Nanobody variants against a gammaproteobacterial DUF1330 protein

A histidine on a helix of the target sat among three side chains of the starting binder, hydrogen bonded to a glutamate and packed against two phenylalanines. The target was a DUF1330 domain-containing protein from Gammaproteobacteria, and the binder was a nanobody. No binding was measured here; every structure and outcome was predicted.

Target sequence: MSKAYVLANVRVKDPARYKSSYQDHVGALVQKYHGTFLVRGGTKTDMENSFPYDRLIVIEFPSRQHAEDWYNDHDYQQLVTNAAPFIERTLVIIDGFTG

Starting nanobody: QVQLQESGGGLVQAGGSLRLSCAASGSIFRINYMGWYRQAPGKEREFVAGIFSEGFTLYADSVKGRFTISRDNAKNTVYLQMNSLKPEDTAVYYCAVEVELPDGTPGNDDGYRPYWGQGTQVTVSS

Predicted structure:
Amino acid sequence: MSKAYVLANVRVKDPARYKSSYQDHVGALVQKYHGTFLVRGGTKTDMENSFPYDRLIVIEFPSRQHAEDWYNDHDYQQLVTNAAPFIERTLVIIDGFTG
Amino acid sequence: QVQLQESGGGLVQAGGSLRLSCAASGSIFRINYMGWYRQAPGKEREFVAGIFSEGFTLYADSVKGRFTISRDNAKNTVYLQMNSLKPEDTAVYYCAVEVELPDGTPGNDDGYRPYWGQGTQVTVSS
Repeated sequence: MSKAYVLANVRVKDPARYKSSYQDHVGALVQKYHGTFLVRGGTKTDMENSFPYDRLIVIEFPSRQHAEDWYNDHDYQQLVTNAAPFIERTLVIIDGFTG
Repeated sequence: QVQLQESGGGLVQAGGSLRLSCAASGSIFRINYMGWYRQAPGKEREFVAGIFSEGFTLYADSVKGRFTISRDNAKNTVYLQMNSLKPEDTAVYYCAVEVELPDGTPGNDDGYRPYWGQGTQVTVSS
């Protein structure tokens, strides 16, 4: 199976509440599904145009199914619900290049 | 660098109990998350239970009601109380720890992966 990637672009409206409701907890759920953070809100330099929001997240999963199972995990979805008032976000699952 | 030492594994009869421990030591700013994972021969490593610094817990469906995770922050130690053990619980159990970096982000000194212990064998005979 080819790897899959989650790309998320996030605006954090309330950093303290985002940290306590989501950021502090999500790592365990990514690990549950064998995901690895490749980018986790690192400093971004906009070389040509910008993403809509400042924060970028890239997570690598062993397969698309692992990424989908993570996204659909009921504990994970509770984190999404809890964090919703404190962020704006787009999130996609992308198949890896198998070239 | 963080070192993890698991203990408490062993051989036990079905229906029995074991208590696993994992002590974290080394250069630690703060421990955000401590968890237990297990791997049986020929299977992918699976999540068992996790506990966060504020006390919130997560459990795999297969262990809910039988296993209890707890932590002693003074000793940087996580425990897994395993009751009503079944042969299907036979596996190597690994401790994992995610630290908080000084800037407040969850992470590890060597990137974005948790630190892992070497594992402790649990064998449940029928």

Numbering runs sequentially along each chain, not by an antibody scheme. The histidine was the target's H25, part of a helical stretch that included D24, A28 and Q31. The binder's CDR1, CDR2 and framework met this stretch, while CDR3 reached the target's K19 and, on a strand, R40. All mutations were in the binder, and each variant was built on and compared with the best so far, called the working design.

E98Y+E100I replaced two CDR3 glutamates. E98 had formed a salt bridge with the target's R40, and E100 one with K19, though it also lay near the like charge of D24. The predicted outcome was a large loss of affinity. No reliable pose emerged, plausibly because neither neutral replacement could pair with those positive charges.

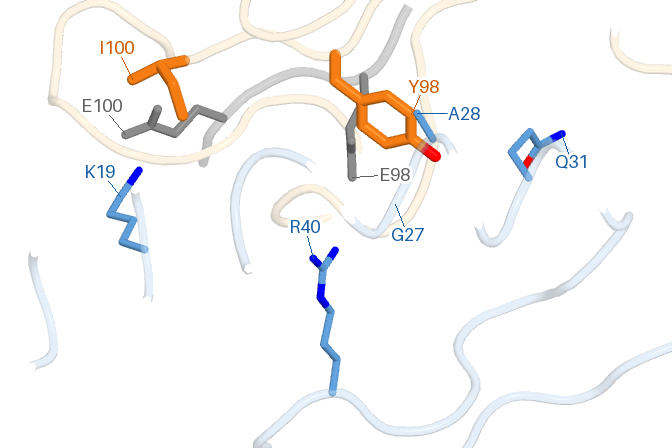
E98Y+E100I near the target's K19, Q31 and R40, with old side chains gray, new ones orange and target residues blue. Here and below, any dashes link polar atoms that lie close in one sampled model; a bond that most other predictions lack is treated as absent in the text.

E98R+G107M altered the same R40 partner and a CDR3 glycine with no steady contact. The variant was expected to bind far less tightly than the working design. It could not be placed with confidence, and an arginine facing the target's arginine may have been repelled.

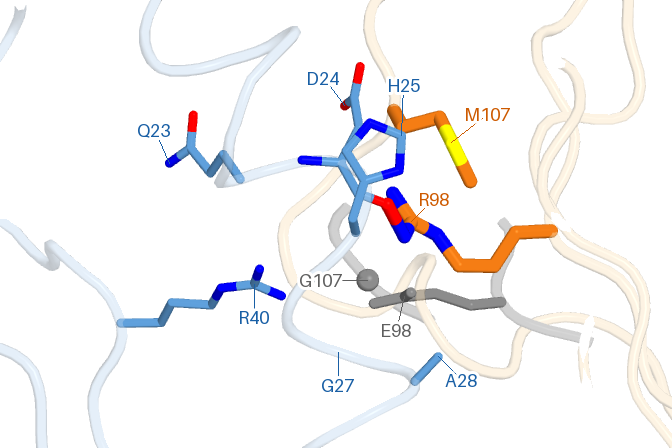
E98R+G107M near the target's Q23, D24 and R40.

In Y33F+E54D+D109E, Y33 of CDR1 had packed on the target's A28, E54 of CDR2 had hydrogen bonded to H25, and D109 of CDR3 had no lasting contact. The modelled complex held together more tightly. F33 and D54 kept those interactions, E109 stayed free, and the framework's Y37 gained packing and a backbone hydrogen bond with the target's K32. These conservative changes may have eased the fit, though none could be credited alone. All three were carried forward.

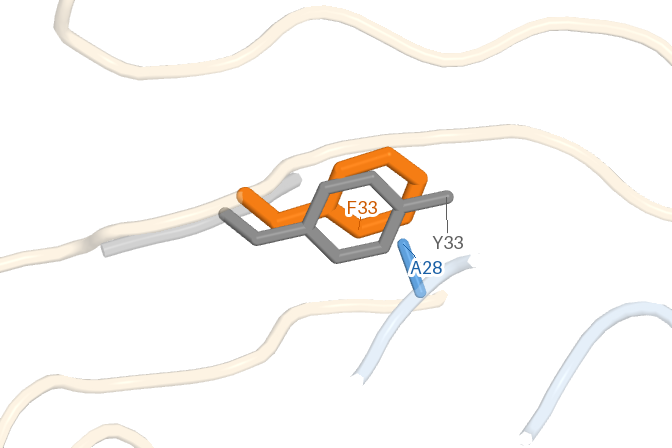
Y33F beside the target's A28.

N32K+Y112E changed a CDR1 asparagine hydrogen bonded to the backbone of the target's D24 and a CDR3 tyrosine lying against F37 and R40. The change badly hurt predicted binding. The new lysine formed a salt bridge with D24, but E112 found no steady partner, the pose shifted, and the binder's Y37 and P114 lost their hold on the target's K32 and Q31. One new charge pair apparently could not repay the lost packing.

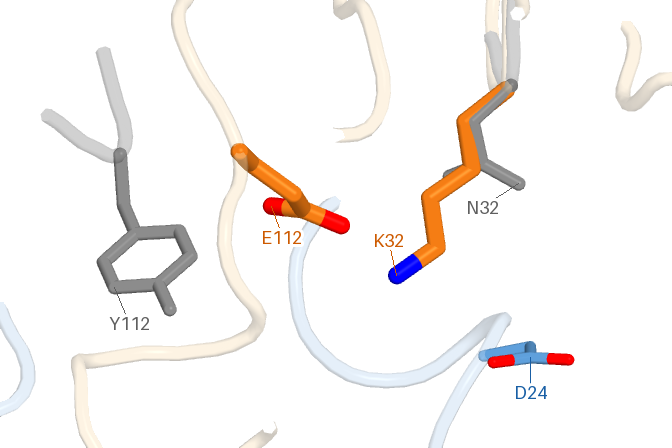
N32K+Y112E and the target's D24, with the old binder laid onto the new pose.

F56I+R113K replaced a CDR2 ring resting on the target's H25 and a CDR3 arginine that grazed T36. The computed result was an improvement. I56 still packed on H25, so a ring seemed unnecessary there, and K113 made no steady contact. The contacts did not explain the gain. This became the working design.

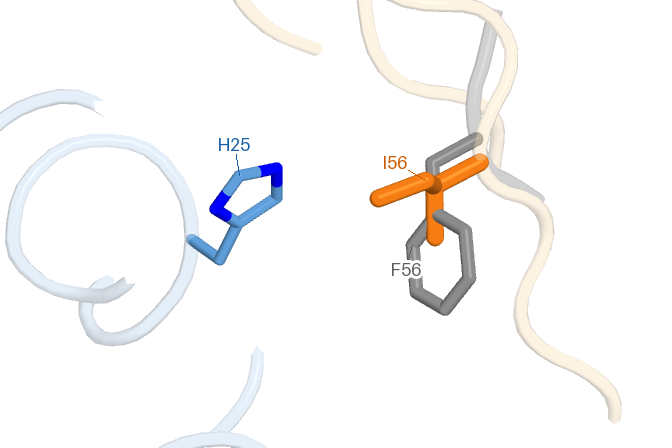
F56I beside the target's H25.

N32G+L58I removed the side chain bonded to the target's D24 backbone and altered a CDR2 leucine that touched both L29 and D75. With these in place, predicted binding fell. G32 made no stable contact, and I58 reached D75 but not L29. The binder's E109 gained a salt bridge with the target's R55, while E100 lost its bridge to K19. Isoleucine branches closer to the backbone than leucine, which may have spoiled the fit.

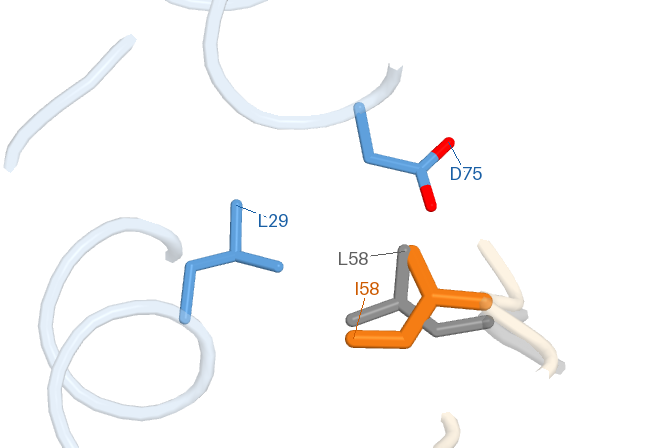
L58I with the target's L29 and D75.

D54G+L58G+E100D cut back the binder's partners for the target's H25, for L29 and D75, and for K19, respectively. The prediction was a steep loss of affinity, with no dependable pose. The glycines left no side chains for bonding or packing, and aspartate may have been too short to reach K19.

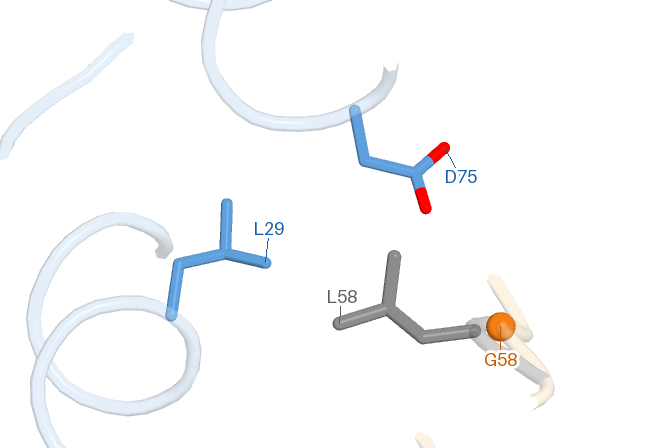
L58G near the target's L29 and D75, laid onto the earlier pose.

F52L+Y112K removed two rings: F52 of CDR2 had covered the target's H25 and A28, and Y112 by then lay on G27 and F37. This variant was predicted to bind much more weakly, and its placement was uncertain. Leucine offers less flat surface than phenylalanine, and lysine would have brought positive charge near the target's R40; either could have mattered.

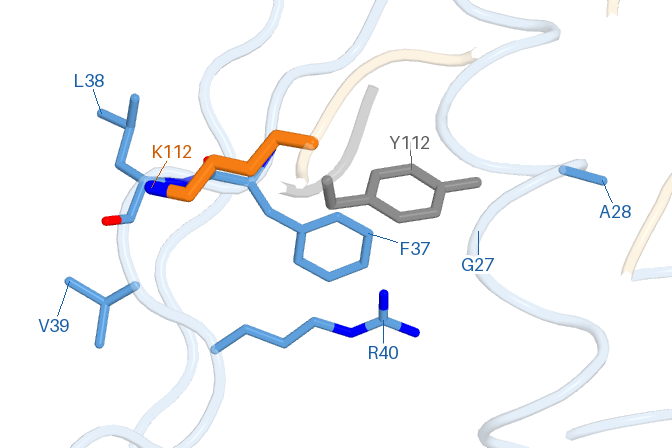
Y112K near the target's G27, F37 and R40, laid onto the earlier pose.

F33Q+F52L+L58W changed the two binder rings on the target's A28, one of which also met H25, along with the leucine on L29 and D75. The computed complex was far weaker and had no trustworthy geometry. Polar glutamine probably suited A28's methyl group poorly, and tryptophan may have crowded the leucine's space.

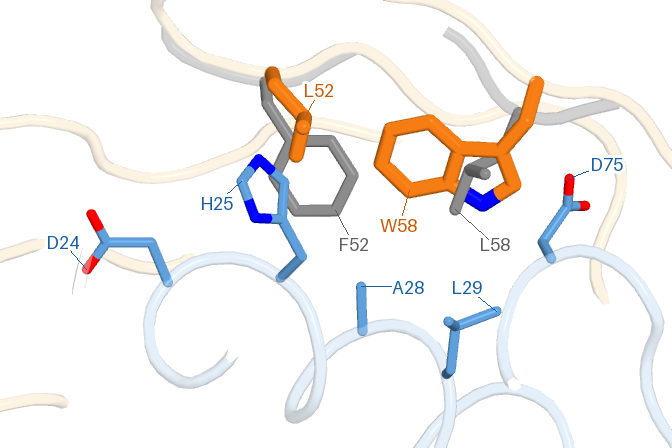
F52L+L58W near the target's H25, A28, L29 and D75, laid onto the earlier pose.

F52L+I56V+L58F stayed within CDR2, where F52 had touched the target's H25 and A28, I56 had touched H25, and L58 had met L29 and D75. The change sharply reduced predicted binding, and no convincing pose was found. All three side chains remained hydrophobic, which suggested that shape mattered as well.

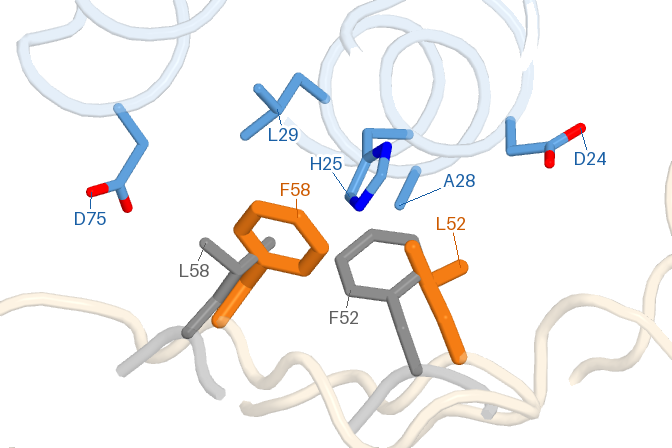
F52L+L58F near the target's H25, A28, L29 and D75.

F33V+F52R again replaced both rings over the target's A28, including the one shared with H25. The modelled outcome was a large decline, without a settled pose. A smaller side chain and a charged one were probably poor cover for this stretch of helix.

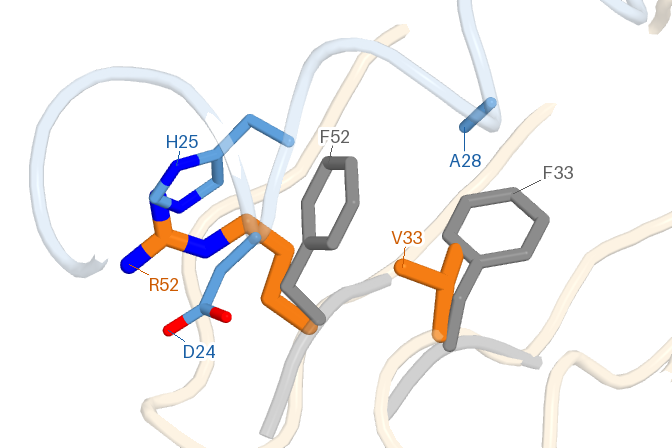
F33V+F52R near the target's D24, H25 and A28, laid onto the earlier pose.

F52I+E100Y+Y112I exchanged the ring on the target's H25 and A28, the glutamate paired with K19, and the ring on G27 and F37. With these mutations, expected binding dropped steeply and the binder could not be docked reliably. Two flat packing surfaces and a charge went together, so their separate costs were unknown.

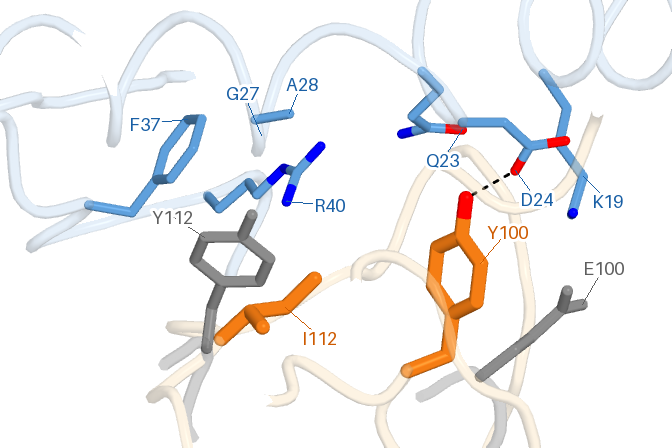
E100Y+Y112I near the target's K19, G27, F37 and R40.

In N32Y+F52S+P106D, N32 had bonded to the backbone of the target's D24, F52 had covered H25 and A28, and P106 of CDR3 had only brushed R40. A large loss of affinity was predicted, again with no clear pose. Serine could hardly have filled the ring's space. Every replacement of F52 had now accompanied a lost pose, although none was made alone.

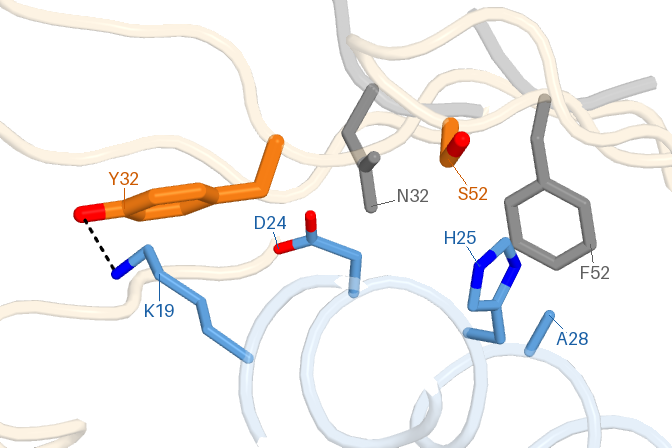
N32Y+F52S near the target's D24, H25 and A28.

D103G+P114F changed two CDR3 residues, an aspartate without steady contacts and a proline packed on the target's Q31. The variant was expected to bind more tightly. G103 stayed free, while F114 spanned both A28 and Q31. The pose shifted: the binder's Y112 left G27, packed on the target's D24 and R40 and hydrogen bonded to D24, and Y37 let go of K32. Broader coverage of the helix by the new ring was a plausible cause, though the glycine may also have changed the loop. Both mutations joined the working design.

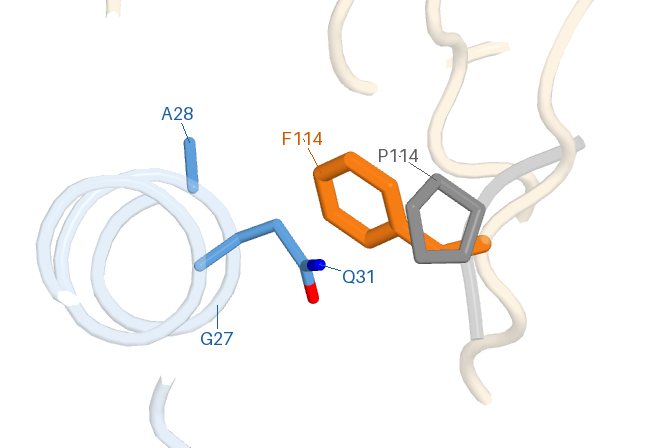
P114F with the target's G27, A28 and Q31.

V99A+E100V altered a CDR3 valine with no regular contact and the glutamate bridging to the target's K19. The predicted complex was less tight. Neither new residue held the target, and Y112 stopped packing on D24. Salt bridges appeared from the binder's R30, E98 and E109 to the target's D24, R40 and R55, respectively, but did not make up the difference. Pairing with K19 seemed worth E100's closeness to D24.

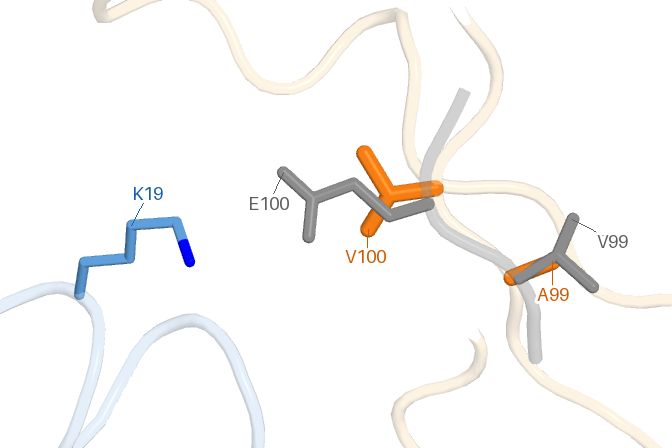
V99A+E100V near the target's K19.

P106E+D110N replaced a proline now grazing the target's K19 and a CDR3 aspartate packed on R40. The change was about neutral for predicted binding and was not kept. E106 just brushed the target's P15, and N110 lost contact. The binder's E98 paired with R40 and Y112 bonded to K19, perhaps offsetting the packing lost by Y112 on D24 and by W116 on Q31.

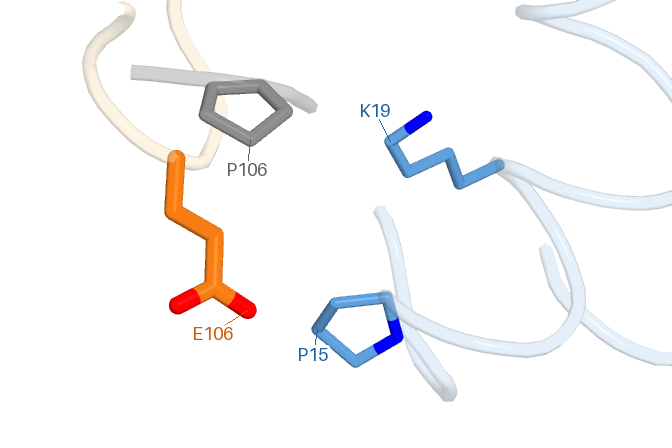
P106E near the target's P15 and K19.

P102A+G107D+G111N changed three CDR3 residues, of which only G107 had steady contacts, through backbone hydrogen bonds to the target's Q23 and R55. The computed outcome was little change, and the working design stood. D107 lightly touched the target's G41 to T43 loop, while A102 and N111 stayed free. A bridge from E98 to R40 may have balanced the lost bonds and L58's lost packing on L29.

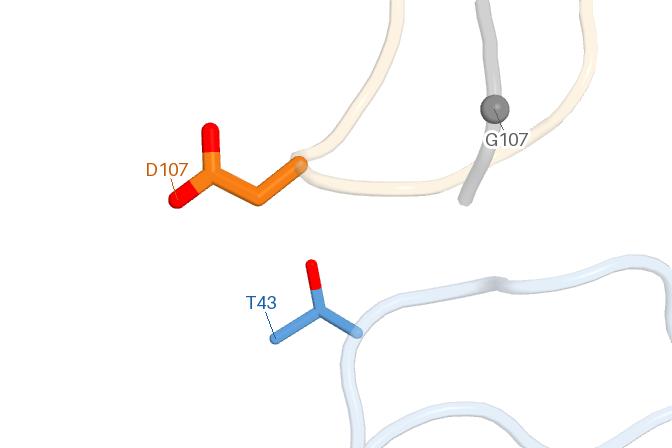
G107D near the target's T43, with the old binder laid onto the new pose.

F33V+G107R+D110H replaced the ring on the target's A28, the glycine bonded to Q23 and R55, and the aspartate against R40. With these in place, modelled binding fell. V33 still touched A28, R107 kept only the backbone bond to R55, and H110 made no steady contact. Since other changes at 107 and 110 had been tolerated, the smaller valine, or positive charge near the target's arginines, seemed the likelier cause.

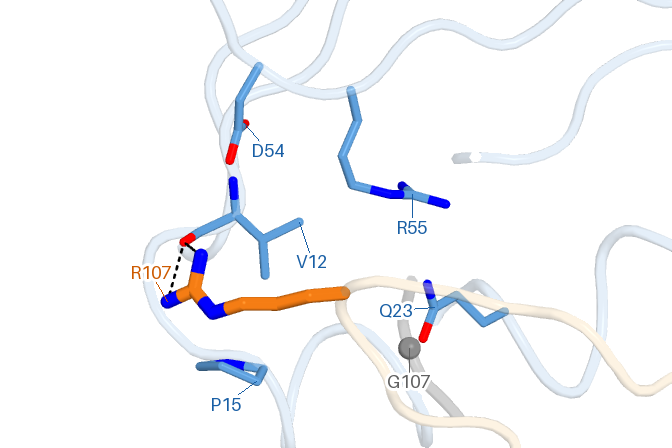
G107R near the target's Q23, D54 and R55.

F29S+P106E changed a CDR1 phenylalanine with no lasting contact and the proline that grazed the target's K19. No real change in affinity was predicted, and the pair was not adopted. Neither new residue engaged the target, though the binder's R30 gained a bridge to D24. Both positions appeared peripheral.

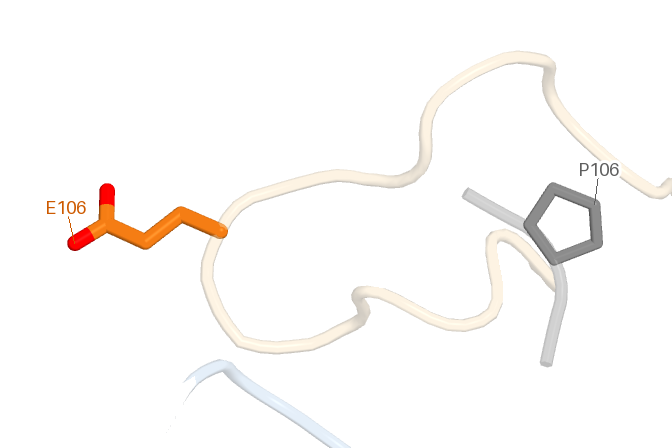
P106E with the old binder laid onto the new pose and no target residue close enough to draw.

The best design overall carried Y33F+E54D+F56I+D103G+D109E+R113K+P114F. It was predicted to bind far better than the starting nanobody, with a confidently modelled interface.

Final sequence: QVQLQESGGGLVQAGGSLRLSCAASGSIFRINFMGWYRQAPGKEREFVAGIFSDGITLYADSVKGRFTISRDNAKNTVYLQMNSLKPEDTAVYYCAVEVELPGGTPGNEDGYKFYWGQGTQVTVSS

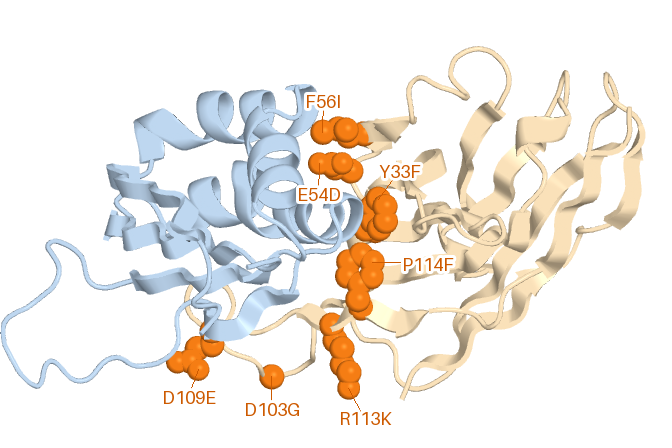
The final complex, with the target pale blue, the binder pale orange and the side chains that differ from the start as orange spheres.

The predictions favored covering the target's helix with aromatic side chains: the binder's F52 on H25 and A28, F33 on A28, F114 on A28 and Q31, and Y112 on Q23, D24 and the neighbouring R40. They also favored a hydrogen-bonding aspartate at binder position 54 for H25, leucine at 58 for L29 and D75, and glutamate at 100 for K19. The framework completed the modelled interface, with Y37 and W116 on the target's Q31, F47 on K32, E44 on H34 and H66, and R45 bonding through its backbone to H34.

Binder positions 29, 102, 106 and 111 looked tolerant. The predictions weighed against giving up the rings at 33, 52 or 112, reshaping L58, replacing N32, E98 or E100, and bringing positive charge near the target's R40, although each of these was tried only alongside other mutations. Extra salt bridges did not by themselves bring a predicted gain when established contacts were lost.